Substitutions in an antibody against a DUF397 protein

The target is a DUF397 domain-containing protein from Endozoicomonas: MNSYFEKDSHFKKSLACPPCFNVRCVTVAISPNQEVAMRNSSDPQKTTLVFNRDEWDAFIKGVKGGDFDIR

The starting antibody Fv, with heavy (HC) and light (LC) chains each numbered sequentially: VH: QVQLVESGPALVKPTQTLTLTCSFSGFSLTTSGILVSWIRQPPGKALEWLALINSKDEKAYSSSLKTRLTISKDTSKSQVVLTMTNMDPVDTATYYCARGYYDDVNGDLSIDLWGRGTLVTVSS VL: QPVLTQPPSASGTPGQRVTISCSGSSSDKAFYNVSWYQQVPGTAPKLLIYGNDERPSGVPDRFSGSKSATSASLAISGLQSEDEADYYCAAVVDIDNLTLVFGGGTKLTVL

Folding the sequences together gives this model.
Amino acid sequence: MNSYFEKDSHFKKSLACPPCFNVRCVTVAISPNQEVAMRNSSDPQKTTLVFNRDEWDAFIKGVKGGDFDIR
Amino acid sequence: QVQLVESGPALVKPTQTLTLTCSFSGFSLTTSGILVSWIRQPPGKALEWLALINSKDEKAYSSSLKTRLTISKDTSKSQVVLTMTNMDPVDTATYYCARGYYDDVNGDLSIDLWGRGTLVTVSS
Amino acid sequence: QPVLTQPPSASGTPGQRVTISCSGSSSDKAFYNVSWYQQVPGTAPKLLIYGNDERPSGVPDRFSGSKSATSASLAISGLQSEDEADYYCAAVVDIDNLTLVFGGGTKLTVL
């Protein structure tokens, strides 16, 4: 795994996820070499999924198009 | 000049209610992530977390003491108050008021500034 | 009820590297990011490490931390006589109820 993703301070959450004690959020780190990692903030195991740029760009395009909307 | 000061010291009798006031200066309890916490330490024993409160009035309590604890704040006075009911001699300890920070991205809660502590003695 | 377990004592001689462990009471139960505290007898605790491995301003770089999902370690390199103190780990163990737990503490003796 890219060592960039071993540093917890590199992970951030969306501003759409409110800063509350009990809120669970998707967190993301984007490395200088354009890899992307994703975590669940409530997972103390810090299971980390890593994507390349093309995979991430396609995911974001799908999200913006509503492909993953629940309902 | 950032500091927290606990009220006391105090001598209470068994079954009485303890009220401790933390007066702090040099920071305000208005910034996201900042919190104030109470931690105690019986003589010669380990630190024990009791409660915390943040700028949004969110509160958390030790699960074993939850029914005995109440935490509140007065932002205009820069104060946090802890109330603990039904005191017992085993509750004799130094009680600390402390500032902390919670990072919910990683579940990182740290206590970066401690008061000097106040001795609470519970005697018959 | 969750606890964090530390060895009750540790020792070393000046110049040595000493490590202090912190582990969950249940081997299946991970815990969140750890912080470490130094307490010189008769004084309030002081933050040494937060976020598993970050040092606050003013803490010497001979103090370092690391963490896996179920355990954490504080390392003190170049041990000095002033490092003789009690050391505590702390972590959130339940995010749903936001429960902070301290370890039982480790008394470090510098020989």

Every structure and binding outcome here is a computer prediction, with nothing measured.

1. What happens with arginine in place of HC Asn54, serine in place of LC Tyr32 and isoleucine in place of LC Leu98? Prediction: very harmful relative to the parent sequence, the best design so far. In the parent, Asn54 and Leu98 rest against target Phe21, while Tyr32 lies against target Ser42 and Pro44 and hydrogen-bonds to the Ser42 backbone. The variant cannot be placed reliably, though serine is probably too short to do the tyrosine's work.

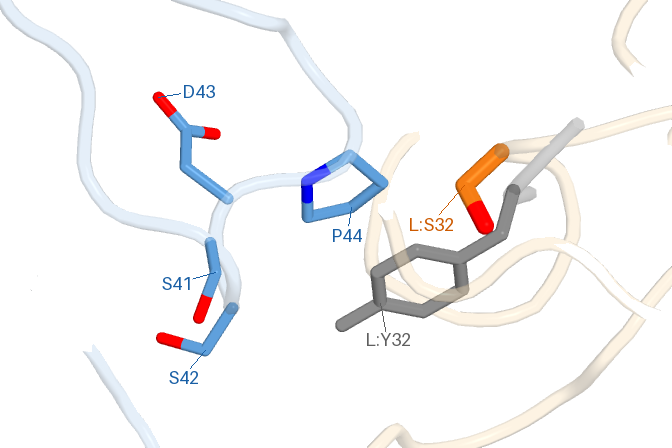
Serine in place of LC Tyr32, overlaid on the parent's pose near target Ser42 and Pro44, with the old side chain gray, the new one orange and the target blue. Here and below, any dashes link polar atoms that lie close in one sampled model; only those that persist from model to model count as bonds in the text.

2. How about glutamine in place of HC Asn54, glutamate in place of HC Asp104 and threonine in place of LC Tyr32? Prediction: this is expected to hurt badly, leaving no dependable pose. Glutamate keeps the charge that pairs Asp104 with target Lys13, but it is longer, as is glutamine beside target Phe21. Threonine again removes the ring at position 32.

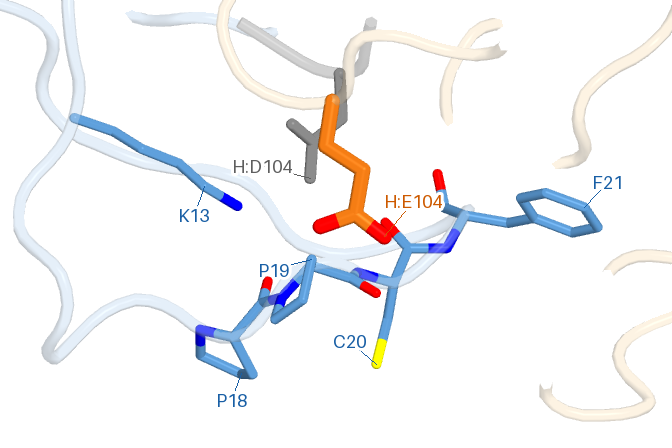
Glutamate in place of HC Asp104, overlaid on the parent's pose near target Lys13 and Pro19.

3. What follows from tyrosine in place of HC Asn54, isoleucine in place of HC Tyr102 and leucine in place of LC Ile95? Prediction: harmful. Both HC positions border target Phe21, and Ile95 meets target Ser42. The new contacts are uncertain, but moving a ring from one side of Phe21 to another may spoil the fit.

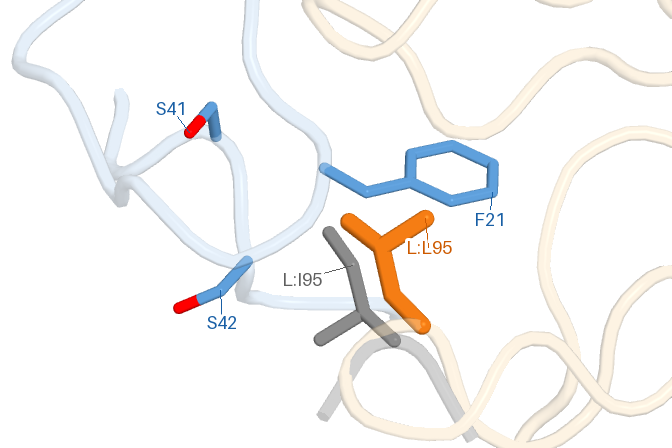
Leucine in place of LC Ile95, near target Phe21, Ser41 and Ser42.

4. Does the interface accept glutamate in place of HC Lys59, phenylalanine in place of HC Tyr102 and tyrosine in place of LC Ala30? Prediction: the set is expected to hurt. It reverses a charge at the edge of target Phe21, removes the hydroxyl at 102 and adds bulk where Ala30 meets target Pro44. Without a trustworthy pose, the cause stays open.

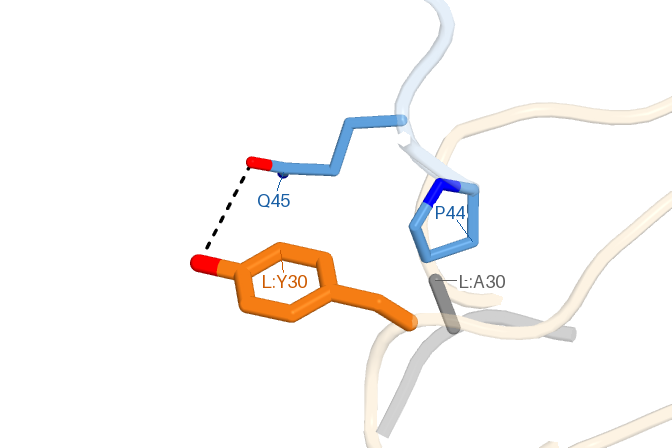
Tyrosine in place of LC Ala30, near target Pro44 and Gln45.

5. What comes of phenylalanine in place of HC Leu52, serine in place of HC Val105 and lysine in place of LC Asp96? Prediction: harmful, with the binding geometry unresolved. Phenylalanine could crowd target Phe21, and serine offers less nonpolar surface to target Phe11, Lys13 and Thr27. Lysine also puts a positive charge where Asp96 forms a salt bridge with target Arg24.

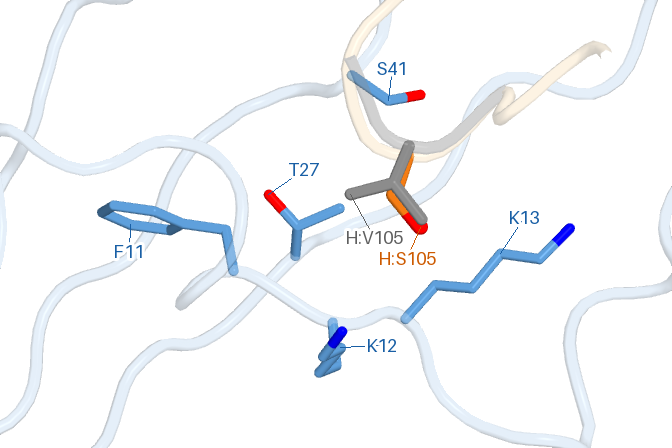
Serine in place of HC Val105, near target Phe11, Lys13 and Thr27.

6. And proline in place of HC Asn106 with serine in place of LC Asn33? Prediction: a very harmful pair. Asn106 hydrogen-bonds to the backbone of target Asp8, and Asn33 to target Asp8 and Lys46. No credible pose emerges, perhaps because proline cannot donate a hydrogen bond and serine has less reach.

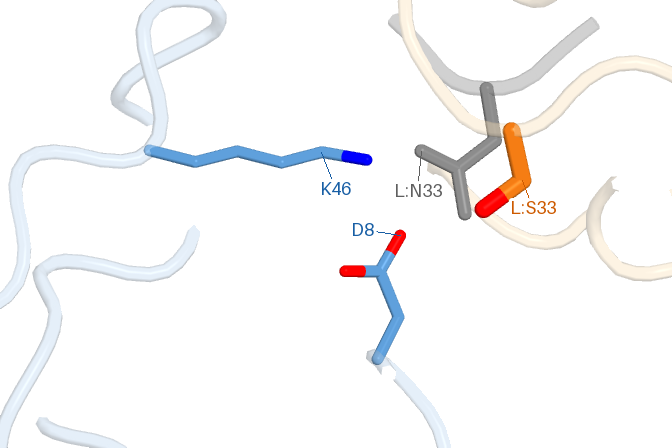
Serine in place of LC Asn33, near target Asp8 and Lys46.

7. What is the effect of leucine in place of HC Lys56, alanine in place of LC Val34 and isoleucine in place of LC Val92? Prediction: helpful, and this becomes the parent sequence. Leucine gives up a hydrogen bond to the backbone of target Pro19 and only grazes that residue. Neither LC position touches the target consistently, before or after, so the contacts do not explain the gain.

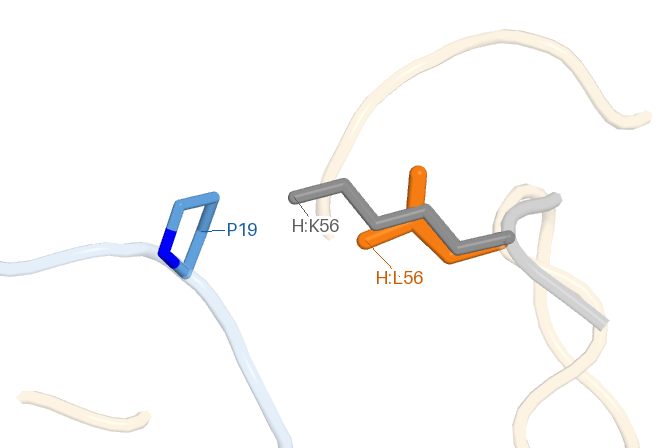
Leucine in place of HC Lys56, near target Pro19.

8. How does the new parent respond to leucine in place of HC Asp104, serine in place of LC Tyr32 and arginine in place of LC Leu98? Prediction: these are expected to hurt greatly. The modelled pose is unreliable, but the substitutions remove the charge partner of target Lys13, shorten the side chain facing target Pro44 and bring a charge beside nonpolar target Phe21.

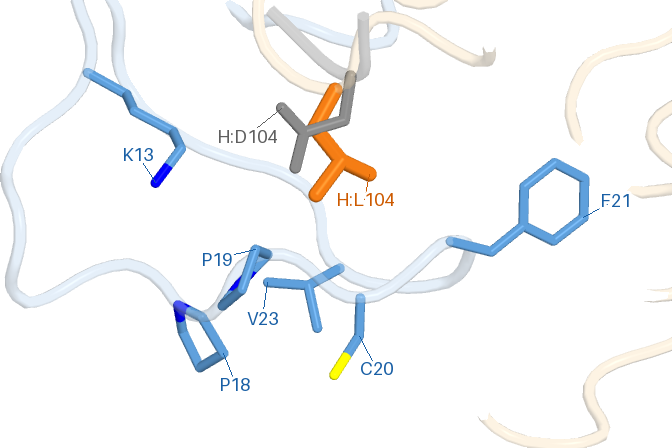
Leucine in place of HC Asp104, near target Lys13 and Pro19.

9. What if asparagine stands in place of both HC Tyr102 and HC Asp104? Prediction: harmful. Asn104 trades the salt bridge with target Lys13 for hydrogen bonds to the backbone of target Pro18 and Cys20 and contact with target Pro19. Asn102 only brushes target Phe21, and HC Leu52 and Asn54 lose their hold on it too. The new polar contacts apparently cannot make up for uncovering that ring.

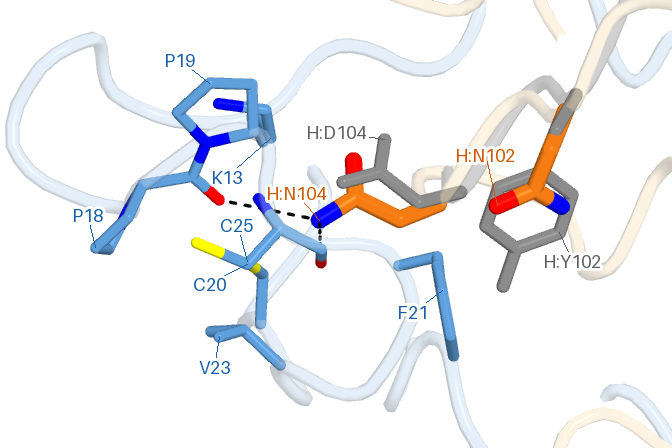
Asparagine in place of HC Tyr102 and Asp104, near target Lys13, Pro18, Cys20 and Phe21.

10. What about lysine in place of HC Leu56, arginine in place of HC Asn106 and serine in place of LC Asn33? Prediction: very harmful, with no settled pose. Lysine restores the starting residue near target Pro19. As in round 6, both asparagines that bond to target Asp8 are gone, suggesting that at least one of these positions is sensitive.

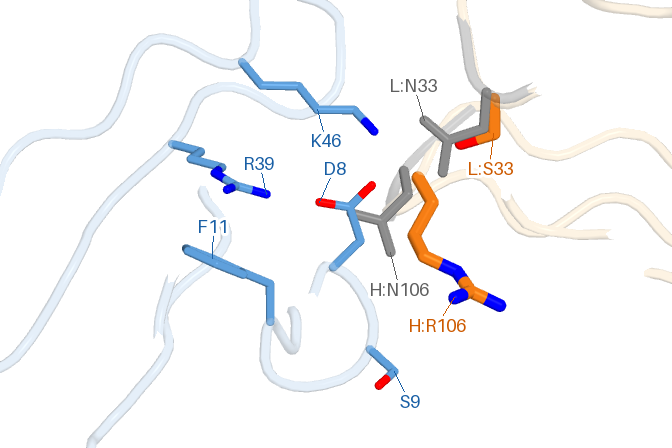
Arginine in place of HC Asn106 and serine in place of LC Asn33, near target Asp8, Arg39 and Lys46.

11. How do tryptophan in place of HC Tyr102, isoleucine in place of HC Gly107 and aspartate in place of LC Asn33 fare? Prediction: together they are expected to help, and all are carried forward. Tryptophan keeps the contact with target Phe21 using a broader ring, and isoleucine just reaches target Ser41, where glycine has no lasting contact. Aspartate forms a salt bridge with target Lys46, though it sits near the like charge of target Asp8, and LC Asp53 loses its pairing with target Lys7. The larger ring and new bridge may outweigh those costs.

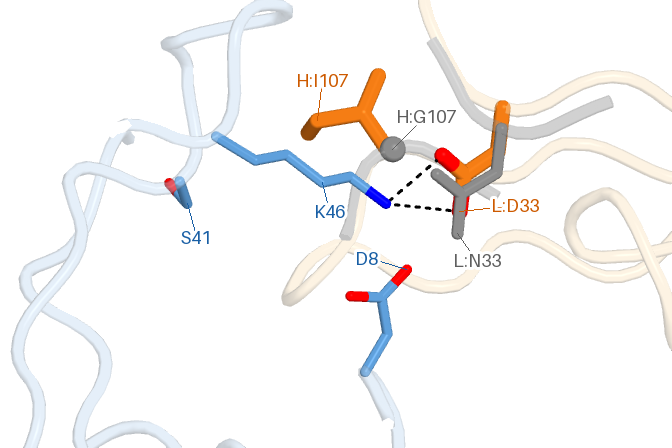
Aspartate in place of LC Asn33 and isoleucine in place of HC Gly107, near target Asp8, Ser41 and Lys46.

12. What results from tryptophan in place of HC Glu58, tyrosine in place of HC Lys59 and glycine in place of LC Leu98? Prediction: the combination is very harmful. Tryptophan still touches target Phe21 but loses the glutamate's hydrogen bond to its backbone and the contact with target Cys20. Tyrosine finds no stable partner, glycine hardly reaches Phe21, and HC Asn54 slips off it. The added rings seem a poor exchange for a close-fitting pocket.

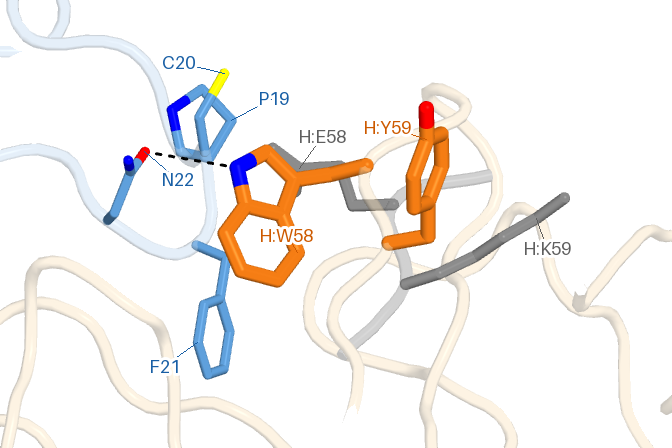
Tryptophan in place of HC Glu58 and tyrosine in place of HC Lys59, near target Cys20 and Phe21.

13. What do proline in place of HC Asp104 and arginine in place of LC Tyr32 do? Prediction: they are helpful and join the parent sequence. Proline gives up the salt bridge but nestles against target Lys13 and Pro19. Arginine keeps the contact with target Pro44 and hydrogen-bonds to the backbone of target Ser41 as well as Ser42, despite the nearby positive charge of target Arg24. LC Ala69 leaves target Gln45, but HC Trp102 gains a hydrogen bond to the Pro19 backbone, HC Val105 reaches target Lys12, and HC Ile107 meets Arg24. Proline may be setting this HC loop in a better-fitting shape.

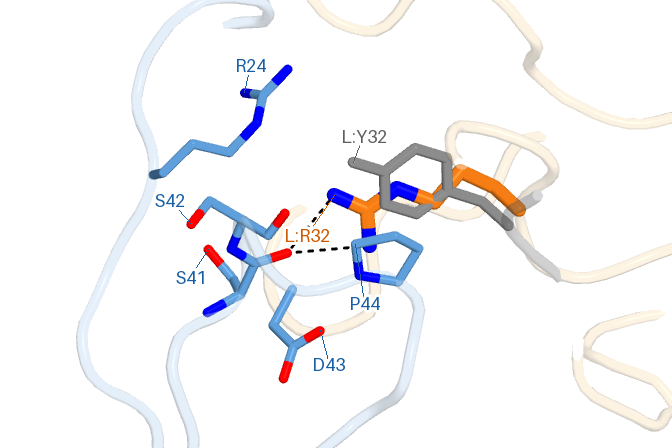
Arginine in place of LC Tyr32, near target Arg24, Ser41, Ser42 and Pro44.

14. Where do arginine in place of HC Lys59, isoleucine in place of HC Pro104 and phenylalanine in place of LC Asp33 lead? Prediction: expect them to hurt severely. The complex is too uncertain to read, and arginine keeps the charge at the rim of target Phe21. Isoleucine, however, lacks proline's backbone constraint, and phenylalanine cannot pair with target Lys46.

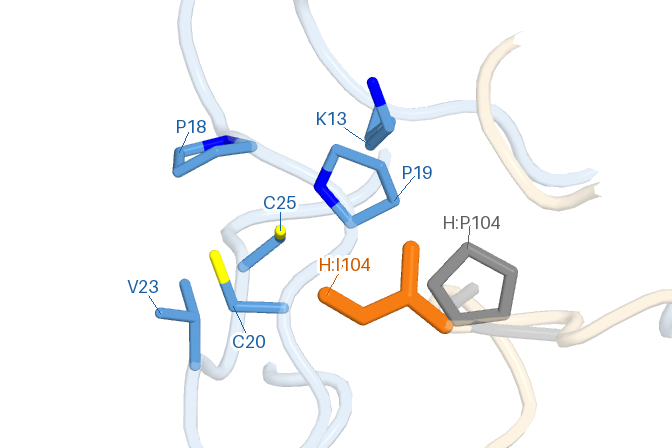
Isoleucine in place of HC Pro104, near target Lys13 and Pro19.

15. What changes with valine in place of HC Trp102 and methionine in place of HC Pro104? Prediction: very harmful, with no convincing pose. Valine has neither the ring that covers target Phe21 nor a side-chain donor for the backbone of target Pro19, and methionine probably loosens the loop. Nonpolar character alone does not seem enough here.

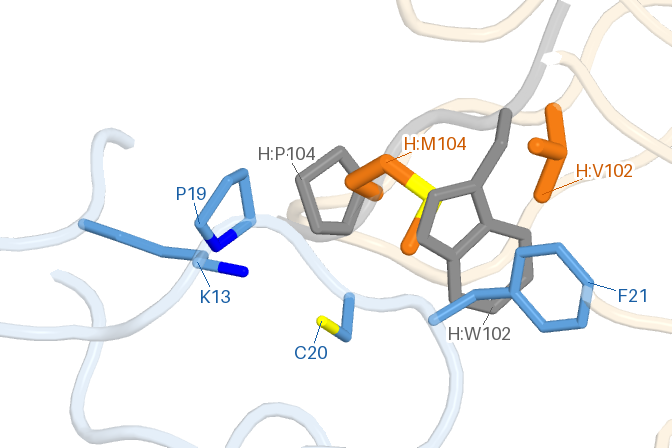
Methionine in place of HC Pro104 and valine in place of HC Trp102, near target Lys13, Pro19 and Phe21.

16. What is the outcome with isoleucine in place of HC Leu52, alanine in place of HC Val105 and tryptophan in place of LC Phe31? Prediction: this round is expected to hurt a great deal. Isoleucine stays against target Phe21, and position 31 has no regular target contact either way. Alanine keeps target Lys12 but loses target Phe11, Lys13 and Thr27, the likeliest cause, which fits round 5. New contacts from LC Asp33 and Asn52 to target Asp8, and from LC Glu54 to target Ser9, do not compensate.

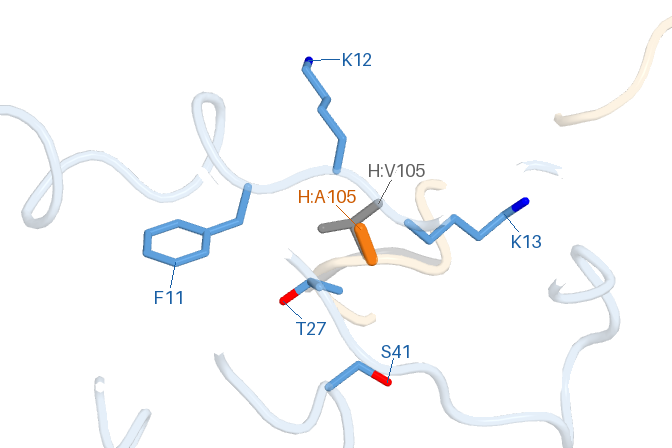
Alanine in place of HC Val105, near target Phe11, Lys12, Lys13 and Thr27.

The best design comes from round 13 and includes the substitutions of rounds 7 and 11. It has a confidently modelled interface and is predicted to bind far better than the start.

Its sequence is: VH: QVQLVESGPALVKPTQTLTLTCSFSGFSLTTSGILVSWIRQPPGKALEWLALINSLDEKAYSSSLKTRLTISKDTSKSQVVLTMTNMDPVDTATYYCARGYWDPVNIDLSIDLWGRGTLVTVSS VL: QPVLTQPPSASGTPGQRVTISCSGSSSDKAFRDASWYQQVPGTAPKLLIYGNDERPSGVPDRFSGSKSATSASLAISGLQSEDEADYYCAAIVDIDNLTLVFGGGTKLTVL

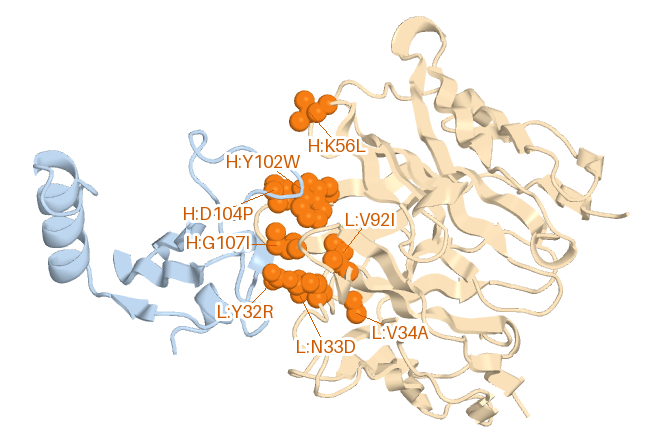
The whole final complex, with the target pale blue, the antibody pale orange and side chains that differ from the start as orange spheres.

Because substitutions always come in groups, preferences at single positions are inferences. The predictions favor enclosing target Phe21 with HC Leu35, Leu52, Asn54, Glu58 and Trp102 and LC Leu98, with Glu58 and Trp102 also bonding to the target backbone. They favor rigid proline at HC 104, valine at HC 105 against target Phe11 to Lys13 and Thr27, and asparagine at HC 106 for target Asp8. HC Ile107 and LC Ile95 supply nonpolar contact with target Arg24.

On the LC, they also favor a long hydrogen-bond donor at 32 for the target Ser41 to Pro44 loop, and acidic residues at 33 and 54 for target Lys46 and Lys7. They disfavor shrinking HC 102, HC 105 or LC 32, replacing HC Pro104, stripping the hydrogen-bonding partners from target Asp8, and putting bulkier residues at HC 52, 54 or 58 around target Phe21.